# Mutating a minibinder against a Paraburkholderia DUF3168 protein

Target, a DUF3168 domain-containing protein from Paraburkholderia: MANSINAIVRVALDPLVDDRVFPGAAPPNTPTPYIAYQRVGGADSDTLDGISTTRNARMQVAVWSTSCEASTVLMDQAMAALCGDAIKGKPIGEPVDAYEEATKLYGSRLDISIWYST

Starting minibinder, 64 residues: MSFLEEFPSEEDKEEFKRVIALPAREMSRYIRENVKRLAQWGLEAYLFLAETYRAKAEEERRAQ

In silico complex, binder last:
């Protein structure tokens, strides 16, 4: 649904890569550029004000393209979408470069802490 | 679309109206090139923009 964190991340990133945004991993032979995302944790949302409608997710975002420069630009765009004024995600560290020998693709990975409402 | 009343300026509101009217490919390019500024419109406006893109992209694919 639209208020799940997976849907929020997917929708926010879709325009950047012509809908090539995938949970976990992209299908084989997916054209570049594409983005994969995965929930890898989240902060405890123990509140004392009653039932909280705000939750936290630690989202790992991986972007893939045909050059290191292109993947860096794409990660900057993904961060603007997820860490900017709309979603206000907090990056956890700096992006880490990656190279996948099997696909010959250049990647960049970053974990982002996102608070969202249900 | 109550978020329109909270846009920072009439110029931004007019920009929003123009962008949602673009064909899917042009809309995607515009969002990609301007994402930092468009995110300043807030969560509801940005997600509406991205959902509109997705709906247009699906419609264009079905027409092929």
């Amino acid at each position: 649904m639209a208020n799940s964190i997976n849907a929020i991340v997917r929708v926010a990133l879709d325009p950047l890569v012509d809908d090539r945004v995938f949970p976990g991993a992209a299908p084989p032979n997916t054209p570049t550029p594409y983005i994969a995302y995965q929930r890898v944790g989240g902060a405890d949302s123990d509140t004392l004000d009653g039932i909280s409608t705000t939750r936290n997710a630690r989202m790992q975002v991986a972007v893939w393209s045909t050059s290191c420069e292109a993947s860096t630009v794409l990660m900057d765009q993904a961060m603007a979408a997820l860490c900017g004024d709309a979603i206000k995600g907090k990056p956890i560290g700096e992006p880490v470069d990656a190279y996948e020998e099997a696909t010959k693709l250049y990647g960049s990975r970053l974990d982002i802490s996102i608070w969202y409402s249900t | 679309m109550s978020f329109l009343e909270e846009f920072p300026s009439e110029e931004d509101k007019e920009e929003f109206k123009r962008v949602i009217a673009l064909p899917a490919r042009e809309m995607s390019r515009y969002i990609r090139e301007n994402v930092k500024r468009l995110a300043q419109w807030g969560l509801e406006a940005y997600l509406f923009l991205a959902e509109t893109y997705r709906a247009k992209a699906e419609e264009e694919r079905r027409a092929q």

The site combined two helical stretches of the target, Arg10 to Leu16 and Gln77 to Ala81, with loops around Asp19 and Ala86. It offered mostly nonpolar side chains alongside several aspartates, and the binder met it with its third and fourth helices.

All structures and outcomes here were computed by structure prediction, and none was measured in an assay. Each candidate was made from, and compared with, the baseline, meaning the best design up to that point.

## Val35Met

Val35, in the binder's third helix, rested against the target's Gln77, Ala80 and Ala81. With Val35Met, predicted binding weakened sharply. The candidate could not be placed reliably on the target, perhaps because methionine was too long to fit between closely packed helices.

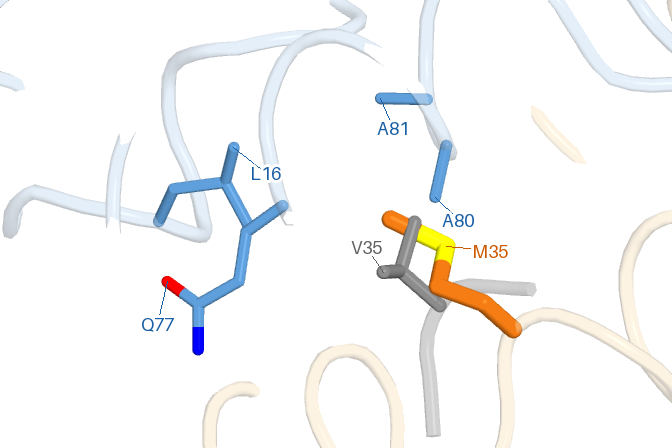
Val35Met beside target Leu16, Gln77, Ala80 and Ala81, with the old side chain in gray, the new one in orange and target residues in blue. Each close-up shows one of several predicted models, with close polar atoms joined by dashes; the text goes by what most predictions agree on, which may be fewer bonds.

## Arg54Asn + Arg61Tyr

In the binder's fourth helix, Arg54 formed a salt bridge with target Asp14 while lying against the similarly charged Arg10, and Arg61 paired with target Asp19. Introducing Arg54Asn + Arg61Tyr brought a steep decline in modelled binding. No dependable arrangement of the complex emerged. Removing positive charges opposite the aspartates was a likely cause, though neither mutation was tested alone.

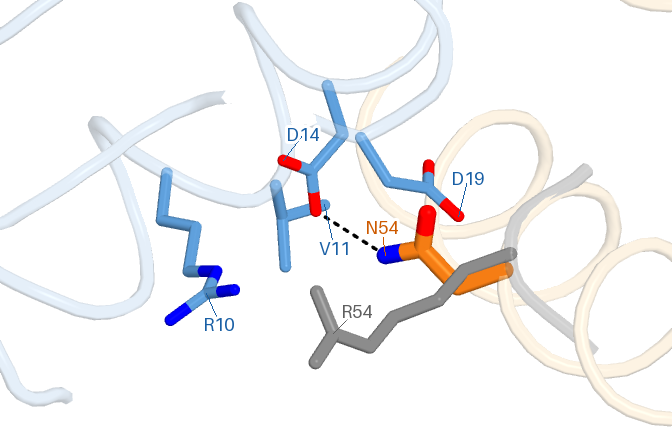
Arg54Asn with target Arg10, Val11, Asp14 and Asp19.

## Ser28Ala + Leu43Arg

Binder Ser28, in the third helix, hydrogen-bonded to the target's Asp18 and Pro15 backbone, while Leu43, in the fourth, touched target Ala86. When Ser28Ala + Leu43Arg was made, the binder was predicted to bind better, and this candidate became the baseline.

Ala28 gave up the hydrogen bonds and sat against Pro15. Arg43 lay along target Ala86 and Ile87 and hydrogen-bonded to their backbones and that of Trp115. Arginine's long reach and hydrogen-bond donors suit exposed backbone carbonyls, which may explain the gain, although Ala28 could have contributed.

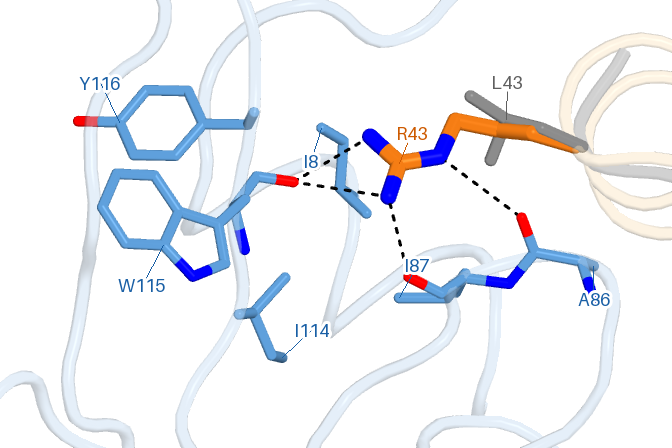
Leu43Arg among target Ile8, Ala86, Ile87, Trp115 and Tyr116.

## Arg32Phe + Leu47Val

Arg32 of the binder's third helix leaned on target Leu16, and Leu47 of the fourth on target Ala12. With Arg32Phe + Leu47Val, computed binding fell greatly, and the binder's position became uncertain. A rigid ring may have fitted poorly where flexible arginine had been, or the shorter valine may have left a gap.

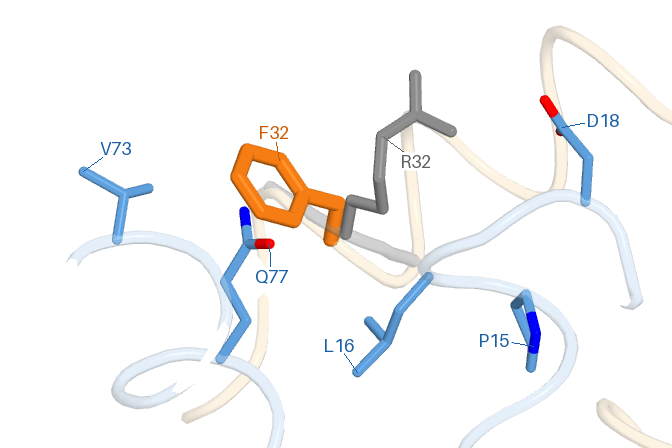
Arg32Phe overlaid on the baseline's pose, near target Pro15, Leu16, Asp18, Val73 and Gln77.

## Ala50Tyr

Ala50, in the binder's fourth helix, contacted the target's Val11 and Pro15. Introducing Ala50Tyr produced a large drop in predicted binding. No trustworthy complex was obtained, which suggested that the space against this target helix could not accommodate a bulky aromatic ring.

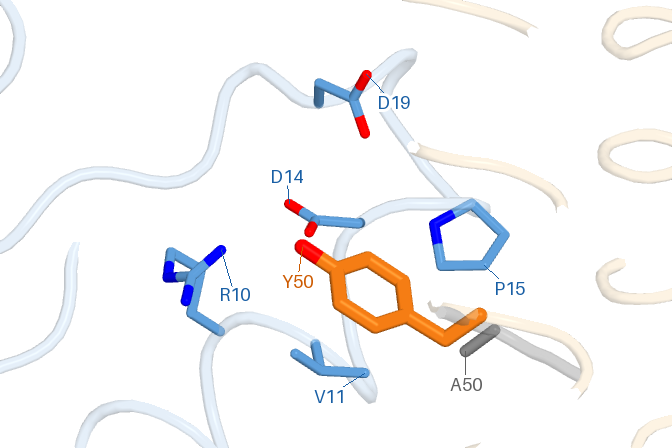
Ala50Tyr superimposed on the baseline's pose, with target Arg10, Val11, Asp14, Pro15 and Asp19.

## Ala50Leu + Tyr53Arg

Binder Ala50 still touched target Val11 and Pro15, and Tyr53, a helical turn away, lay across target Asp14, Pro15 and Asp19. Once Ala50Leu + Tyr53Arg was made, the binder was expected to bind far better, and both mutations entered the baseline.

Leu50 settled against target Val11 and Ala12, while Arg53 touched Pro15 and formed a salt bridge with Asp19. Fuller nonpolar packing and a complementary charge were both plausible contributors. Elsewhere, binder Arg32 gained a hydrogen bond to the Pro15 backbone, and binder Tyr46 moved its hydrogen bond from the backbone of target Ala12 to that of Ala81 and reached Ile87. Binder Arg43 lost its hydrogen bond to Ala86 and its packing against Ile87.

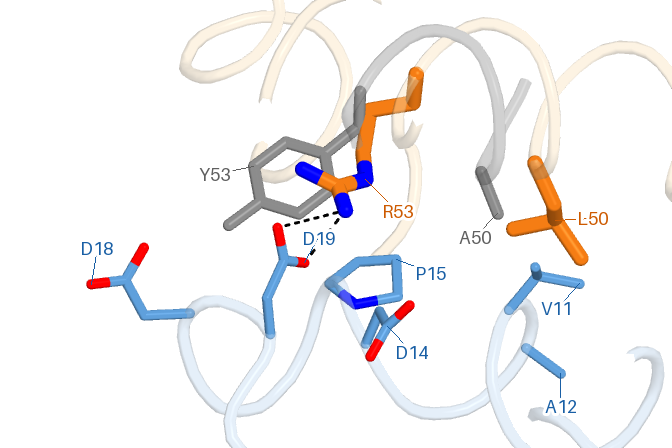
Ala50Leu + Tyr53Arg facing target Val11, Ala12, Asp14, Pro15, Asp18 and Asp19.

## Arg43Phe

Binder Arg43 touched target Ala86 and hydrogen-bonded to the backbones of Ile87 and Trp115. With Arg43Phe, modelled binding weakened severely, leaving no reliable placement. Phenylalanine could not donate those bonds. Since leucine had been tolerated here without them, the ring's shape probably mattered as well.

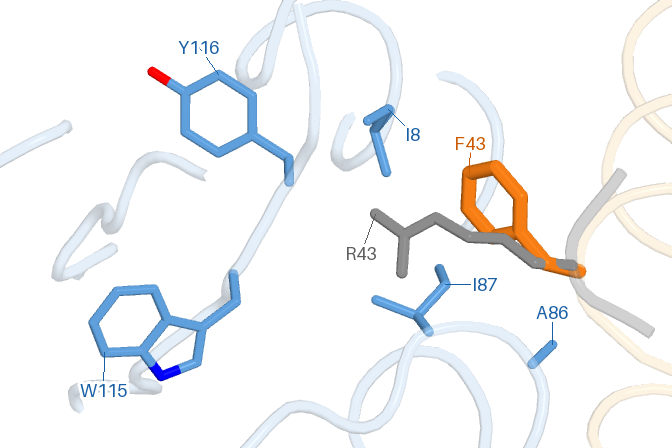
Arg43Phe beside target Ile8, Ala86, Ile87, Trp115 and Tyr116.

## Glu51Leu

Glu51, in the binder's fourth helix, only grazed target Val11. Introducing Glu51Leu improved predicted binding, and the mutation was carried into the baseline.

Leu51 made fuller contact with Val11, whose nonpolar side chain likely suited leucine better than a carboxylate. Binder Ala39 also met target Ala81, and Arg43 regained its hydrogen bond to the target's Ala86 backbone. Binder Arg53 left Pro15 and added a salt bridge with target Asp14.

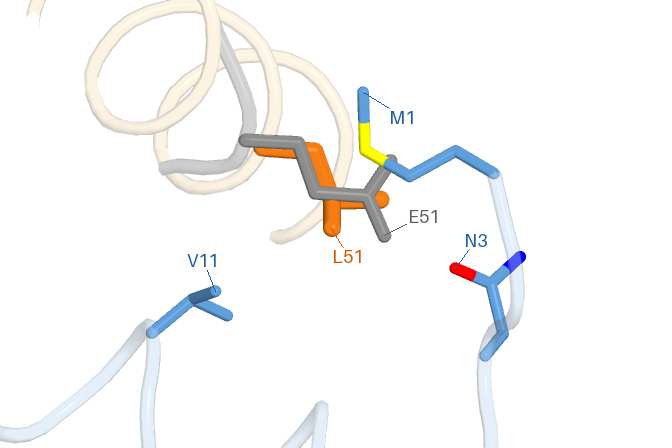
Glu51Leu with target Met1, Asn3 and Val11.

## Gly42Gln

Gly42, in the loop between the binder's third and fourth helices, had only marginal contact with target Ala86. When Gly42Gln was made, the binder was predicted to bind far worse and could not be positioned with confidence. So slight an original contact did not explain the loss.

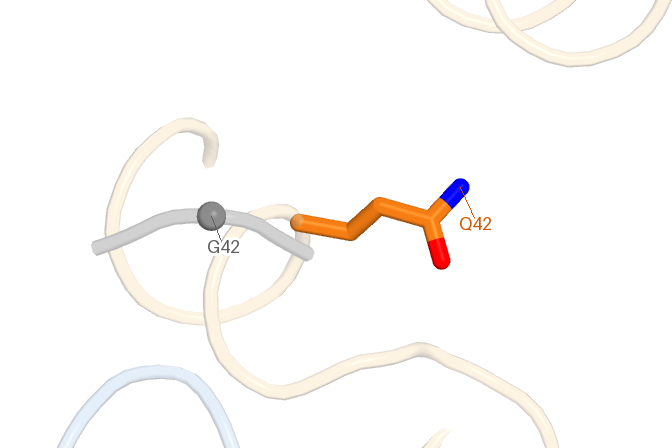
Gly42Gln overlaid on the baseline's pose, with no target residue near enough to draw.

## Gln40Gly + Leu50Tyr

Gln40, in the binder's third helix, lay against target Gly84 and Asp85 and hydrogen-bonded to the Asp85 backbone. Binder Leu50 covered target Val11 and Ala12. With Gln40Gly + Leu50Tyr, computed binding dropped steeply, and the complex was poorly defined. The earlier Ala50Tyr result pointed to crowding by tyrosine, though glycine could also have loosened the helix.

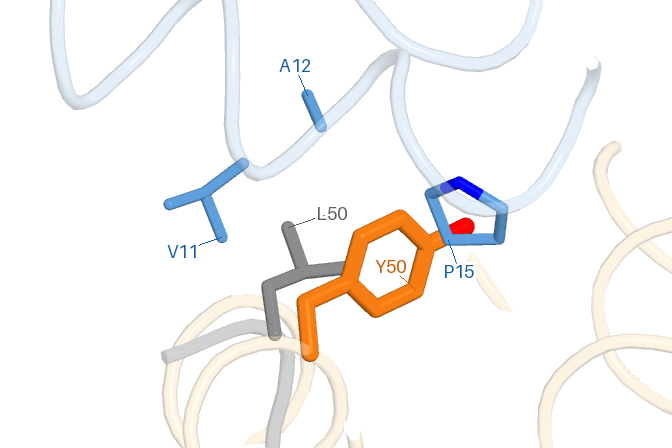
Leu50Tyr opposite target Val11, Ala12 and Pro15.

## Gly42Pro

The binder's loop residue Gly42 just brushed target Ala86. Introducing Gly42Pro gave no appreciable shift in predicted binding, so the baseline kept glycine.

Pro42 touched Ala86 just as lightly. Binder Arg53 traded its salt bridge with target Asp14 for contact with Pro15, and binder Arg54 came away from target Val11. Tolerance of rigid proline suggested that the loop did not need glycine's flexibility, leaving the glutamine result unexplained.

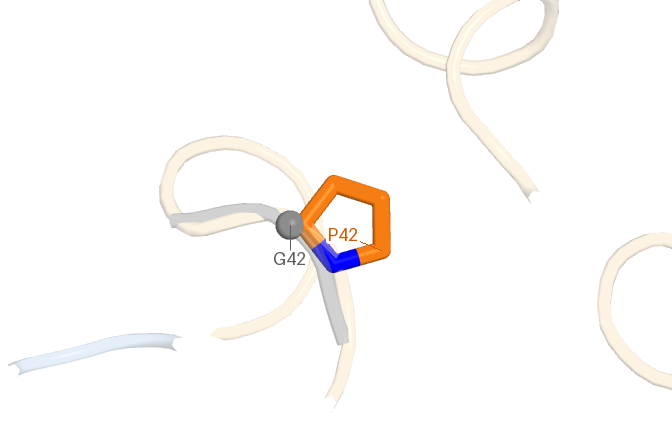
Gly42Pro, with no target residue within drawing range.

## Ala39Ser + Leu50Arg

Ala39, in the binder's third helix, touched target Ala81 and formed backbone-to-backbone hydrogen bonds with Asp85 and Ala86. Binder Leu50 rested on target Val11 and Ala12. When Ala39Ser + Leu50Arg was made, the binder was expected to bind much worse, and no convincing placement was found. Both mutations put polar groups at nonpolar contacts, so either could have been costly to bury.

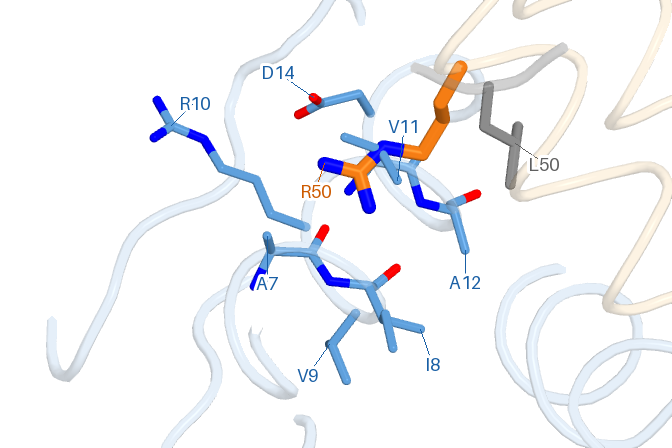
Leu50Arg superimposed on the baseline's pose, near target Ile8, Arg10, Val11, Ala12 and Asp14.

## Gln40Ser

Binder Gln40 contacted the target loop at Gly84 and Asp85, with a hydrogen bond to the latter's backbone. With Gln40Ser, modelled binding held about steady, and the baseline was unchanged. Ser40 scarcely reached Asp85, implying that glutamine's contacts had added little.

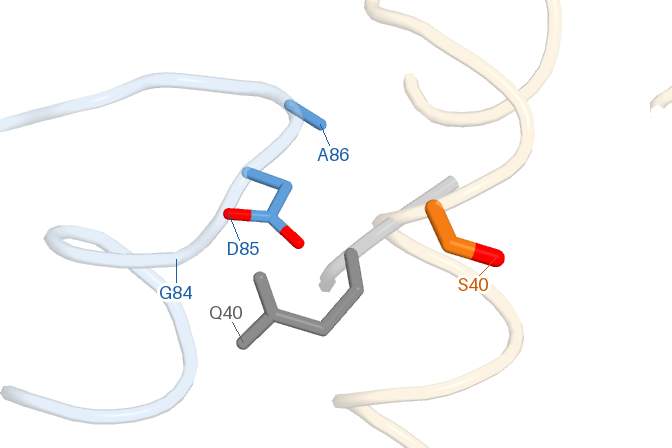
Gln40Ser beside target Gly84, Asp85 and Ala86.

## Arg53Tyr

Binder Arg53 formed salt bridges with target Asp14 and Asp19. Introducing Arg53Tyr, a return to the starting residue, led to a decline in predicted binding, so arginine stayed.

Tyr53 lay over target Asp14, Pro15 and Asp19 and hydrogen-bonded to Asp19, but a neutral ring probably matched this acidic patch less well. Binder Leu47 also shifted from target Ile8 to Met1, Leu51 lost contact with target Val11, and Arg43 lost its hydrogen bond to target Ile87.

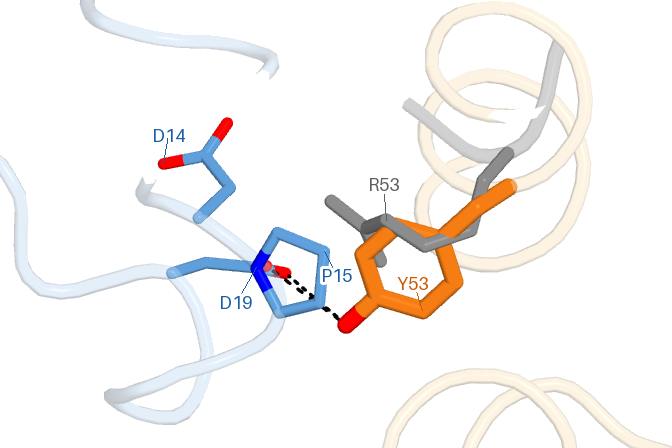
Arg53Tyr with target Asp14, Pro15 and Asp19.

## Arg43Tyr + Tyr46Val

Binder Arg43 touched target Ala86 and hydrogen-bonded to the backbone there and at Ile87. Its fourth-helix neighbor Tyr46 lay against the same residues and bonded to the target's Ala81 backbone. When Arg43Tyr + Tyr46Val was made, the binder was predicted to bind far worse, with no well-defined position on the target. Disruption of these hydrogen bonds was a plausible cause, but the mutations' shares could not be separated.

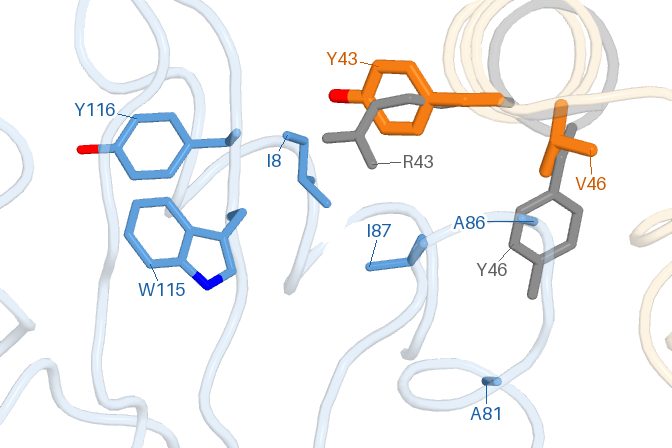
Arg43Tyr + Tyr46Val among target Ile8, Ala81, Ala86, Ile87, Trp115 and Tyr116.

## Ala28His + Leu50Phe

Binder Ala28 sat against target Pro15, and Leu50 against target Val11 and Ala12. With Ala28His + Leu50Phe, computed binding weakened greatly, and the binding arrangement was uncertain. Phenylalanine may have crowded the target helix, as suspected for tyrosine, although histidine also added bulk.

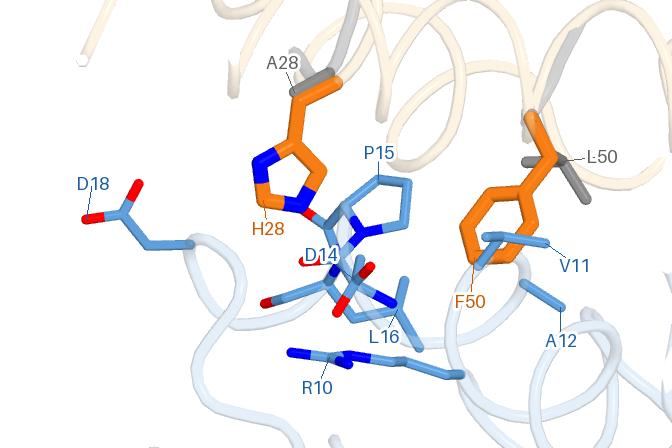
Ala28His + Leu50Phe overlaid on the baseline's pose, near target Val11, Ala12, Pro15, Leu16 and Asp18.

## Val35Ala

Binder Val35 nestled against target Ala80 and Ala81. Introducing Val35Ala caused a large decline in predicted binding. Ala35 kept no consistent contact with the target, and binder Ala39 lost both its packing against target Ala81 and its backbone bonds to Asp85 and Ala86. Taken with Val35Met, this suggested that valine was about the size needed to seat the third helix.

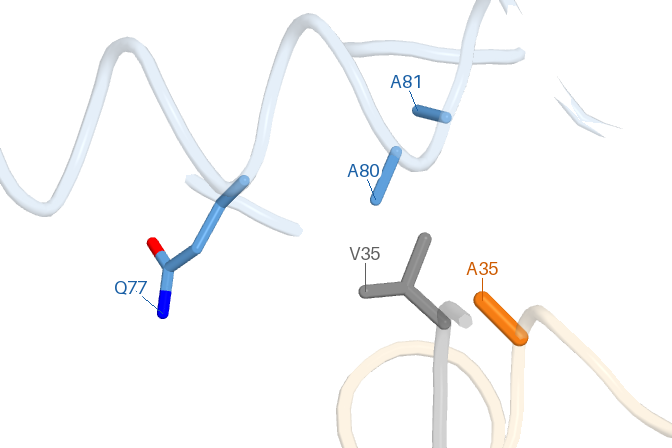
Val35Ala opposite target Gln77, Ala80 and Ala81.

## Ser28Ala + Leu43Arg + Ala50Leu + Glu51Leu + Tyr53Arg

The best design was the baseline established by Glu51Leu, which carried these five mutations. It was predicted to bind far better than the starting minibinder, and its interface was modelled with confidence.

Final sequence: MSFLEEFPSEEDKEEFKRVIALPAREMARYIRENVKRLAQWGREAYLFLLLTRRAKAEEERRAQ

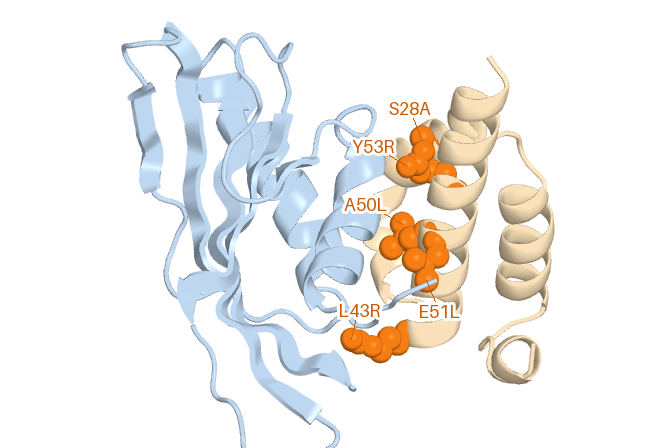
The whole final complex, with the target in pale blue, the binder in pale orange and side chains that differ from the start as orange spheres.

The predictions favored a closely fitted aliphatic center on the binder: Val35 and Ala39 against the target helix bearing Ala80 and Ala81, leucines at 47, 50 and 51 over target Ile8, Val11 and Ala12, and Ala28 and Ile31 on target Pro15. Single mutations directly supported Val35 and Leu51, while the others were inferred from paired mutations or contacts.

Around that center, they favored binder arginines at 53, 54 and 61 facing target Asp14 and Asp19, with the clearest evidence at 53. They also favored side chains able to hydrogen-bond to the target's backbone, chiefly Arg43 and probably Tyr46 and Arg32. Serine at binder position 40 and proline at 42 were tolerated without benefit.

On the binder, the predictions argued against methionine or alanine at 35, glutamine at 42, aromatic rings at 43 or 50, and removing positive charge opposite Asp14 and Asp19. Less certainly, they also disfavored putting polar or charged side chains into the nonpolar center.